The target was the YhgE/Pip C-terminal domain protein from Methanosarcina.

Target sequence: MVTCIGTAVAGSSADQVQAASLNVTRDGVNYISGQVQIAQTDNGEINQASKNNLKVVYDKDGNIKKVVARLDEEQQVDSWSNNGDNEIDTSSEQGFGISKIENGVNVDLYQLQHAAQTSDGTINQKQSAVVKVKLKENKEVVSVKLKQKQEVKSEQKQVIKYQKQV

Starting minibinder sequence: MKWRLKLRFDFFFGGESVSITREFEIDGDFEEGKRLILEEFKEFKKEILELAEKYGVDTSFVEKVFDLSMERVEKEDE

Modelled complex:
């Protein structure tokens, strides 16, 4: 089951959406990114971090040699004082699209995180995506490399009655 | 119940950088917090779409970011 729709549960709920569109051509680099963090808690603490970095490397003549875009996100959901329901709902999704355009490439990246619990405990989620675009001296794109990583950890004080990871 | 919303968009075009950030916290019940969060989404989305059009950016990307984010706020159980 693959879903981007979060489930609202009593206790603590955290969502992060991070997306970017990178356009690299002989004319230059265009880049747009968006970050959305949503946190809701009655009895808990939620820490969320989203980072977005764009690096453009030029040669001595001022031509673009390499472009690197990195999307990182991490969240920690600490919840306490839950009564009766021992449920955890987590999901992580990463997606991308690479399109060839006139004398260049377009790369779209998406990262989604959802963590919610009614249990007493801690959920940690991390994910990252890195795209590298390299160009030749003639300003033609040589390569596009993409790396993606996900990590989910949880520690709970109670027996979990229901757990879903998508 | 506490709600927190943080929104950020970054644009890099033609050697220019623009960053727009909004952050706020609300202390209210589930229905009140949800309503206020959705209103902030709508206002921020309007600003971002206007900026995207100014730079000639494909607005479908912006729409997708907000569609995904609003789905996170909404739930079937209500």
């Amino acid at each position: 089951m693959v879903t981007c729709i979060g489930t609202a549960v009593a206790g603590s709920s955290a969502d992060q959406v991070q997306a970017a569109s990178l356009n690299v051509t002989r004319d230059g680099v265009n880049y747009i990114s968006g970050q959305v963090q949503i946190a809701q808690t009655d009895n808990g603490e939620i820490n969320q971090a989203s980072k977005n970095n764009l690096k453009v490397v030029y040669d001595k003549d001022g031509n673009i040699k390499k472009v690197v875009a990195r999307l990182d996100e991490e969240q920690q959901v600490d919840s306490w004082s839950n009564n009766g329901d021992n449920e955890i709902d987590t999901s992580s999704e990463q997606g991308f699209g690479i399109s060839k355009i006139e004398n260049g490439v377009n790369v779209d990246l998406y990262q989604l995180q959802h963590a919610a619990q009614t249990s007493d405990g801690t959920i940690n989620q991390k994910q990252s995506a890195v795209v590298k675009v390299k160009l030749k001296e003639n300003k033609e794109v040589v390569s596009v490399k993409l790396k993606q990583k996900q990590e989910v950890k949880s520690e709970q004080k109670q027996v979990i009655k229901y757990q879903k990871q998508v | 119940m506490k709600w927190r919303l943080k929104l950020r968009f970054d644009f890099f075009f033609g050697g220019e950088s623009v960053s727009i950030t909004r952050e706020f916290e609300i202390d209210g019940d589930f229905e009140e917090g949800k309503r206020l969060i959705l209103e902030e989404f709508k206002e921020f989305k309007k600003e971002i779409l206007e900026l995207a059009e100014k730079y000639g950016v494909d607005t479908s990307f912006v729409e997708k970011v907000f569609d995904l984010s609003m789905e996170r706020v909404e739930k079937e159980d209500e």

All structures and changes in binding described here were computed, not measured.

The first mutant combined K64G and R72W in the binder's second helix, and its predicted association was strongly disfavored relative to the starting design, which remained the reference. K64 had only grazed target Y110, whereas R72 had formed a salt bridge with target D15. The mutant could not be placed on the target with confidence. Losing the charge pair or putting a flexible glycine into a helix could each have been responsible.

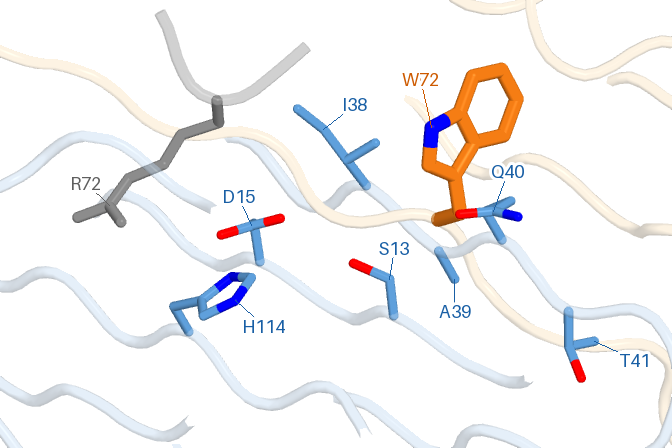
R72W near target D15, I38 and H114, with the mutant laid onto the earlier pose, the old side chain gray, the new one orange and target residues blue. Throughout, dashed lines are the polar contacts of just the one model drawn; the text follows the consensus of the predictions, so the two can differ.

By the model's reckoning, the F12E mutant was a stronger binder than the reference. In the binder's first strand, F12 had rested against target V29 and L54. Glutamate gave up those hydrophobic contacts but kept the backbone hydrogen bond to target Y31. The pose shifted, bringing binder W3 against target A8 and I38, and binder I37 against target I38. Since glutamate added no contact of its own, the benefit may have been indirect. This mutant became the reference.

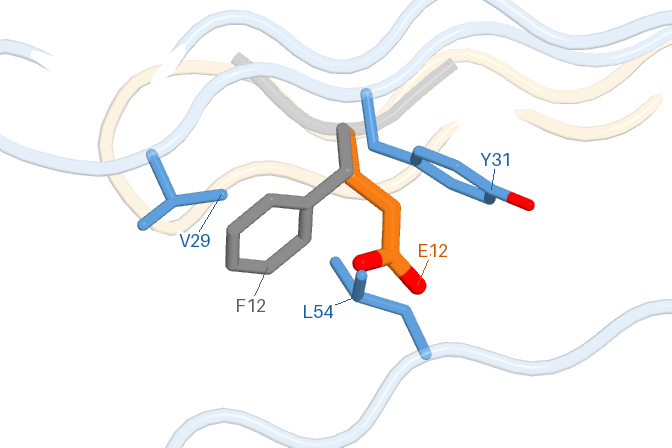
F12E beside target V29, Y31 and L54.

Modeling suggested that, upon K2T, the binder lost much of its affinity. Lysine and threonine made the same backbone hydrogen bond from the start of the first strand to target T41. The binder shifted, and its W3 and I37 left target I38 while other contacts formed. The local contacts did not explain so large a loss.

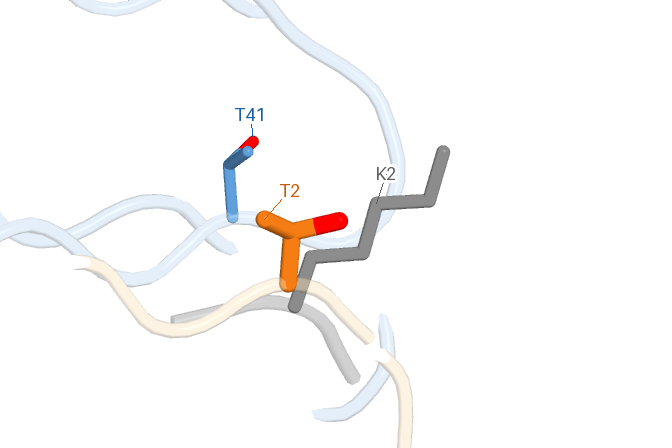
K2T next to target T41.

For the binder carrying R4G and E12Q, both in the first strand, predicted association was disfavored relative to the reference. Glycine kept the backbone pairing with target A39 but lost arginine's hydrogen bond to the backbone of target I46. Glutamine stayed paired with target Y31 and also leaned against it. Glycine's flexibility may have loosened the strand, although the charge removed at position 12 could also have mattered.

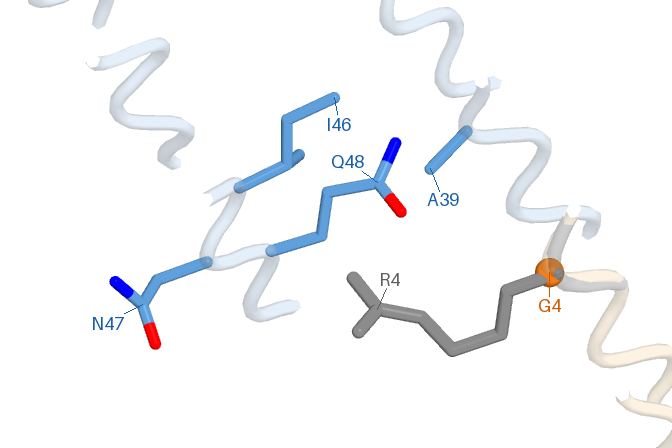
R4G with target A39, I46 and Q48.

The L68M mutant was computed to be about as good a binder as the reference, and was not carried forward. In the second helix, leucine had touched target C4 and I38; in a shifted pose, methionine met target V17, Y110 and L112. One set of largely hydrophobic contacts apparently compensated for the other.

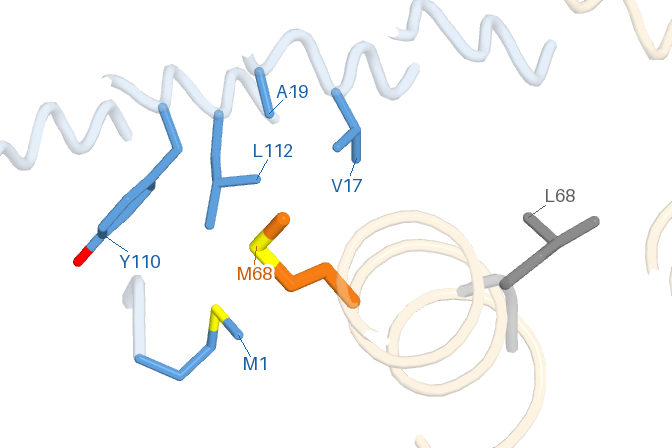
L68M near target V17, Y110 and L112, with the old binder laid onto the new pose.

Upon F61R, the binder roughly retained its modeled affinity, leaving the reference unchanged. This second-helix phenylalanine had covered target A19, A20, S21 and I32. Arginine still lay against target I32 and formed hydrogen bonds with target S21 and N30. The patch offered both nonpolar surface and polar groups, which may explain why such different side chains served equally well.

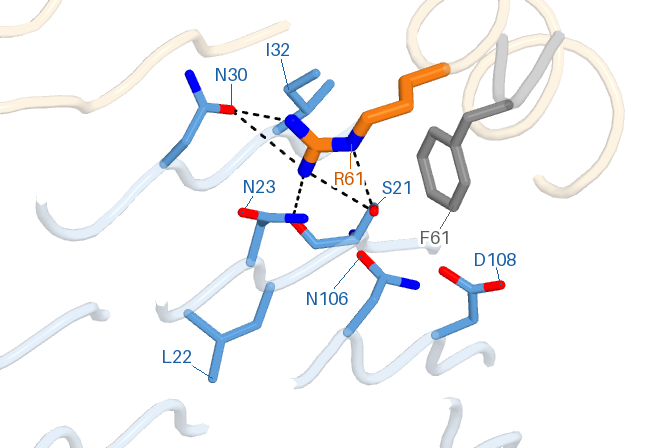
F61R among target S21, N30 and I32.

With V73S, predicted association was on par with the reference, which stayed in place. Near the end of the second helix, valine had contacted target T7 and V9 and made a backbone hydrogen bond to target A8. Serine found no lasting partner, but the binder shifted, bringing its L5 to target I38 and its L68 to target V17. Valine's hold on that target loop therefore seemed replaceable.

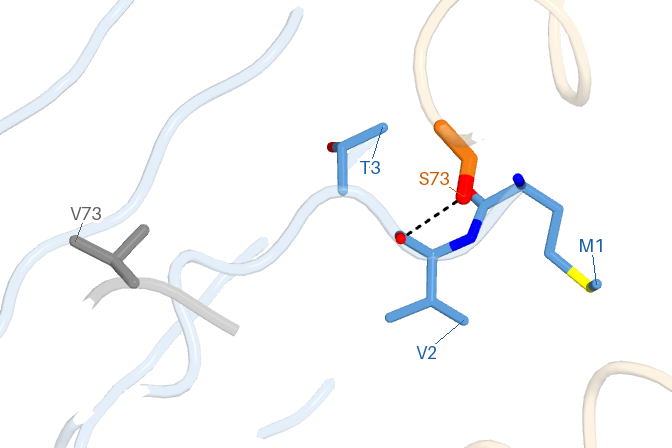
V73S with target M1, V2 and T3, the old binder being overlaid on the new pose.

The model rated the mutant carrying K6A and K64M a far weaker binder than the reference. In the first strand, K6 had lain along target Q37 and paired with its backbone; alanine kept neither interaction. In the second helix, position 64 exchanged a backbone hydrogen bond with target V2 for one with target Q150, as the binder adopted a different pose. This suggested disrupted strand pairing, though neither substitution could be blamed alone.

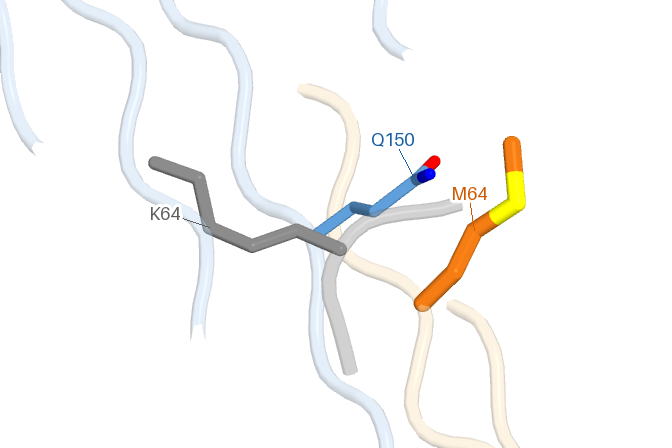
K64M beside target Q150, with the old binder laid onto the new pose.

Modeling indicated that, after F41S and F66L, the binder kept about the same affinity, so the reference stood. F41, in the first helix, had only brushed target V36, and serine made no stable contact. In the second helix, leucine reached target G34 and V36 just as F66 had. The pair was plausibly tolerated because one ring was marginal to the interface and the other had a hydrophobic replacement.

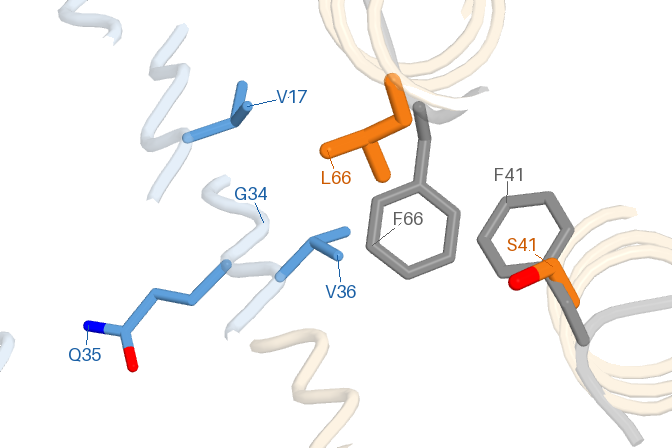
F66L and F41S around target G34, Q35 and V36.

For the binder carrying K2L, computed association was less favorable than for the reference. As with threonine, the backbone hydrogen bond to target T41 survived while the pose shifted. Both a small polar residue and a hydrophobic one had now fallen short, suggesting that lysine's charge or length mattered, although no side-chain contact showed why.

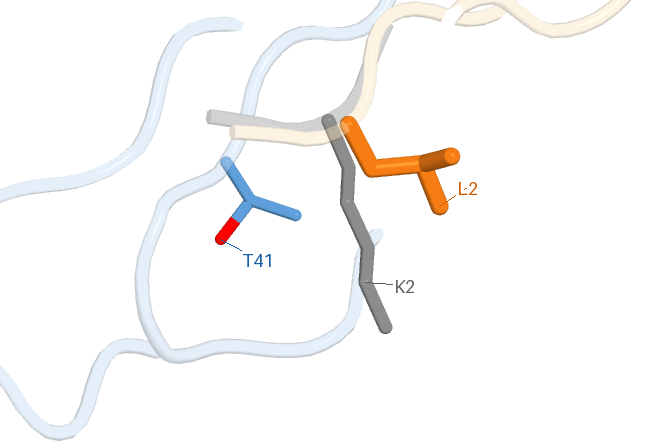
K2L next to target T41.

The L7G mutant was predicted to be a weaker binder than the reference. Leucine had projected from the middle of the first strand onto target V36, whereas glycine made only glancing contact with target Q35 and V36. Removing the side chain probably cost hydrophobic burial and made the strand less inclined to stay extended.

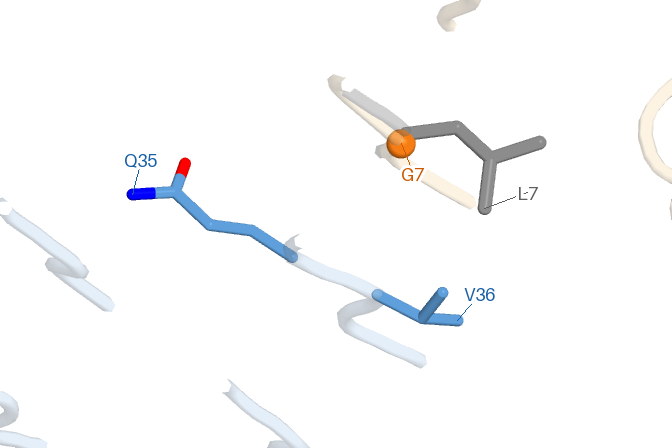
L7G opposite target Q35 and V36.

Upon F30H, the binder's modeled affinity held about level, and the reference was kept. In the first helix, phenylalanine had touched target A8, while histidine had no consistent target partner. That loop contact seemed either minor or offset by new ones, such as binder L5 against target I38.

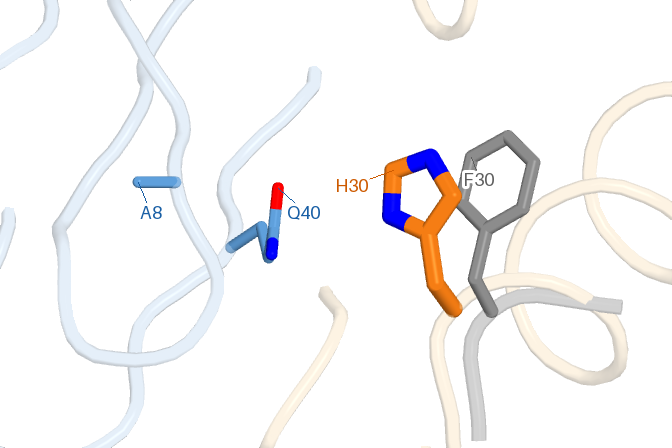
F30H near target A8 and Q40.

With R4Y, association was expected to be on par with the reference, which again stayed. Tyrosine lost the hydrogen bond to the backbone of target I46, but it preserved the strand pairing with target A39 and rested against that residue. Arginine thus appeared dispensable when another large side chain took its place. By inference, its lost hydrogen bond was unlikely to be the whole explanation for the earlier result with R4G and E12Q.

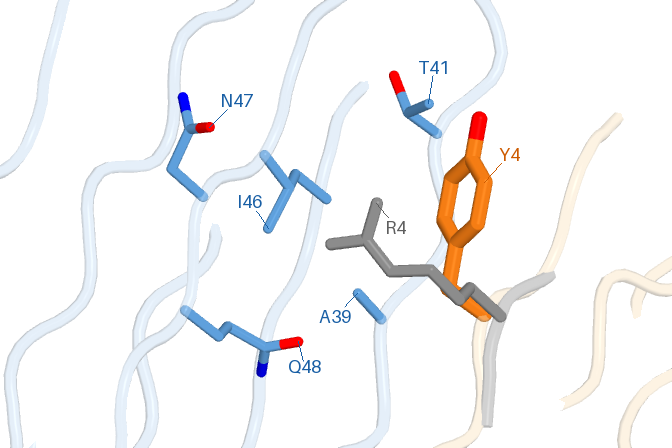
R4Y with target A39, I46 and Q48.

By the model's estimate, the I37L mutant bound about as well as the reference, and it was not adopted. Isoleucine in the first helix had sat against target I38, which leucine only skimmed. The substitution conserved size and hydrophobicity, and a shift in pose apparently absorbed the change in shape.

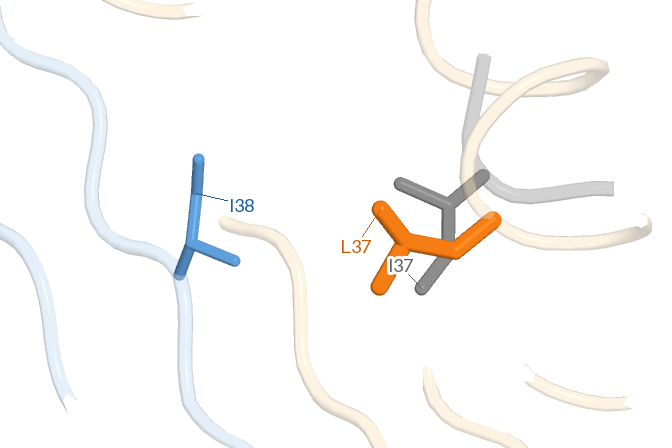
I37L facing target I38.

Modeling suggested that, upon K6R and S69L, the binder gained affinity. In the first strand, arginine preserved lysine's backbone pairing and packing with target Q37. In the second helix, S69 had made backbone hydrogen bonds with target C4 and G6; after a shift in pose, leucine nestled against target V17 and V36. Covering those valines with an aliphatic side chain was a plausible source of the gain, but neither substitution was tested alone. Both joined F12E in the new reference.

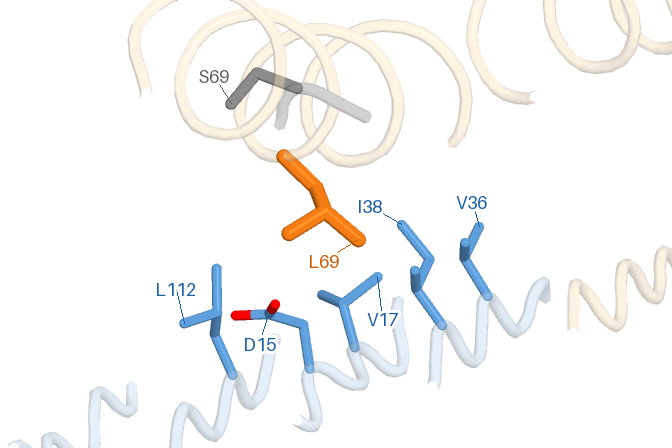
S69L near target V17, V36 and I38, with the old binder laid onto the new pose.

For the binder carrying L7W and F66Y, predicted association was disfavored relative to this reference. Tryptophan in the first strand still touched target V36. Tyrosine in the second helix stayed against target G34 and V36, and traded packing with target Q35 for a hydrogen bond to its backbone. The contacts gave no clear cause; crowding around target V36 or the cost of burying a hydroxyl might have contributed.

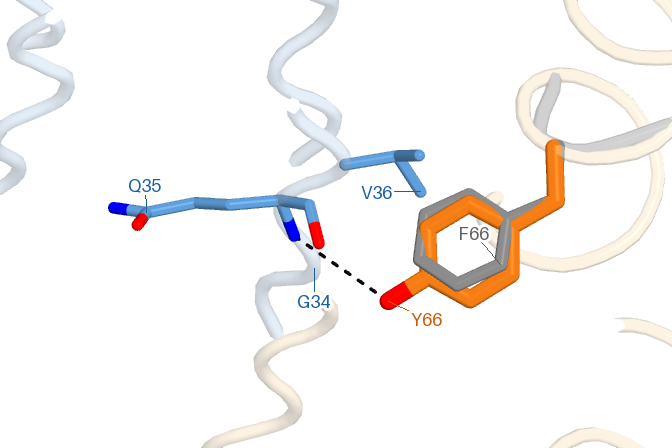
F66Y over target G34, Q35 and V36.

The M1T mutant was modeled as about equal to the reference in binding, and was not carried forward. At the tip of the first strand, threonine kept methionine's contact with target Q40 and added a hydrogen bond to target D42. Such a bond at a chain end may have been worth little because water competes for the same groups.

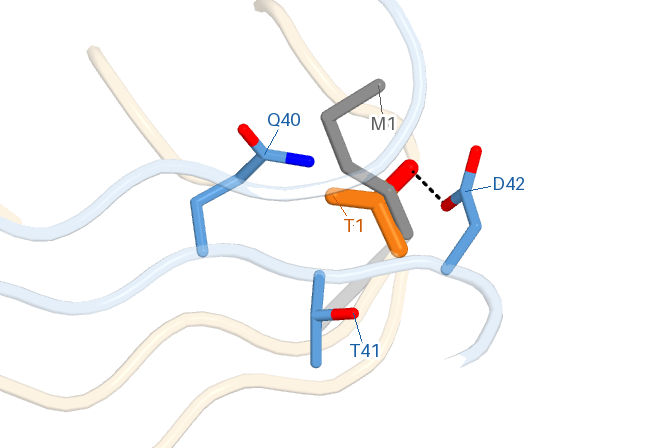
M1T beside target Q40, T41 and D42.

Upon E76F, the binder was predicted to lose a great deal of affinity. In the loop after the second helix, glutamate had sat near the like charge of target D15. Phenylalanine removed that apparent repulsion and contacted target D15 and H114, but binder V62 lost its contacts with target A19, I32 and S33. The new packing may have drawn the helix away from a more valuable patch.

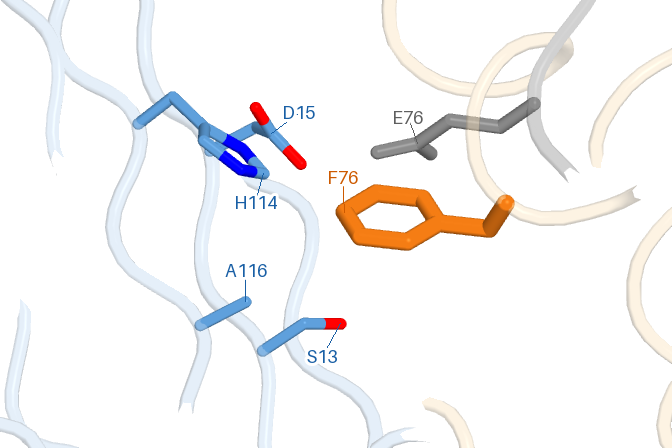
E76F near target D15 and H114.

The best design overall carried K6R, F12E and S69L. It was predicted to bind far better than the starting design, and its interface was modeled with confidence.

Final sequence: MKWRLRLRFDFEFGGESVSITREFEIDGDFEEGKRLILEEFKEFKKEILELAEKYGVDTSFVEKVFDLLMERVEKEDE

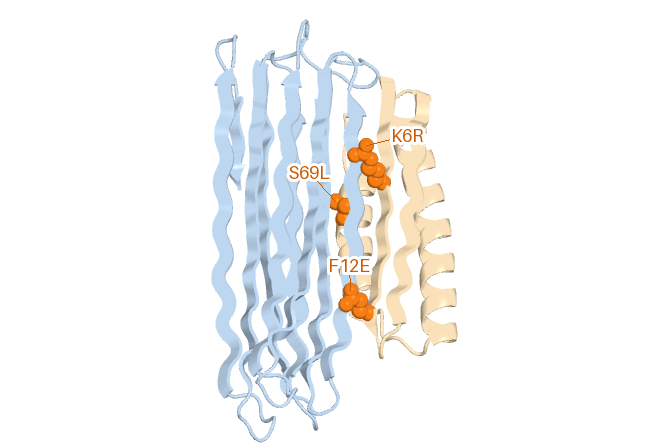
The whole final complex, with the target pale blue, the binder pale orange and the side chains that differ from the start as orange spheres.

The predictions favored a binder whose first strand paired with the target strand running from Y31 to T41, through the backbones of binder positions 2, 4, 6, 8, 10 and 12. Side chains still mattered along this row. Lysine was preferred at position 2 and glutamate over phenylalanine at 12, while arginine or tyrosine served at 4, and long basic residues maintained the pairing at 6. On the strand's other face, leucine at binder position 7 suited target V36. Binder W3 met target Q40, and binder F9 and F11 met target I32, though these aromatic residues were never varied.

The favored design also laid its second helix across target V17, A19, I32, V36 and Y110, using binder F61, V62, V65, F66 and L69. Hydrophobic side chains appeared to suit this face, although position 61 also accepted arginine with its hydrogen bonds. Binder positions 1, 30, 37, 41, 68 and 73 tolerated the substitutions tried.

The predictions argued against threonine or leucine at binder position 2, glycine at 7 and phenylalanine at 76. With less certainty about the individual cause, they also disfavored K64G with R72W, R4G with E12Q, K6A with K64M, and L7W with F66Y. Overall, they favored keeping the strand paired and the helix seated on the target's hydrophobic patch over adding contacts at the binder's ends.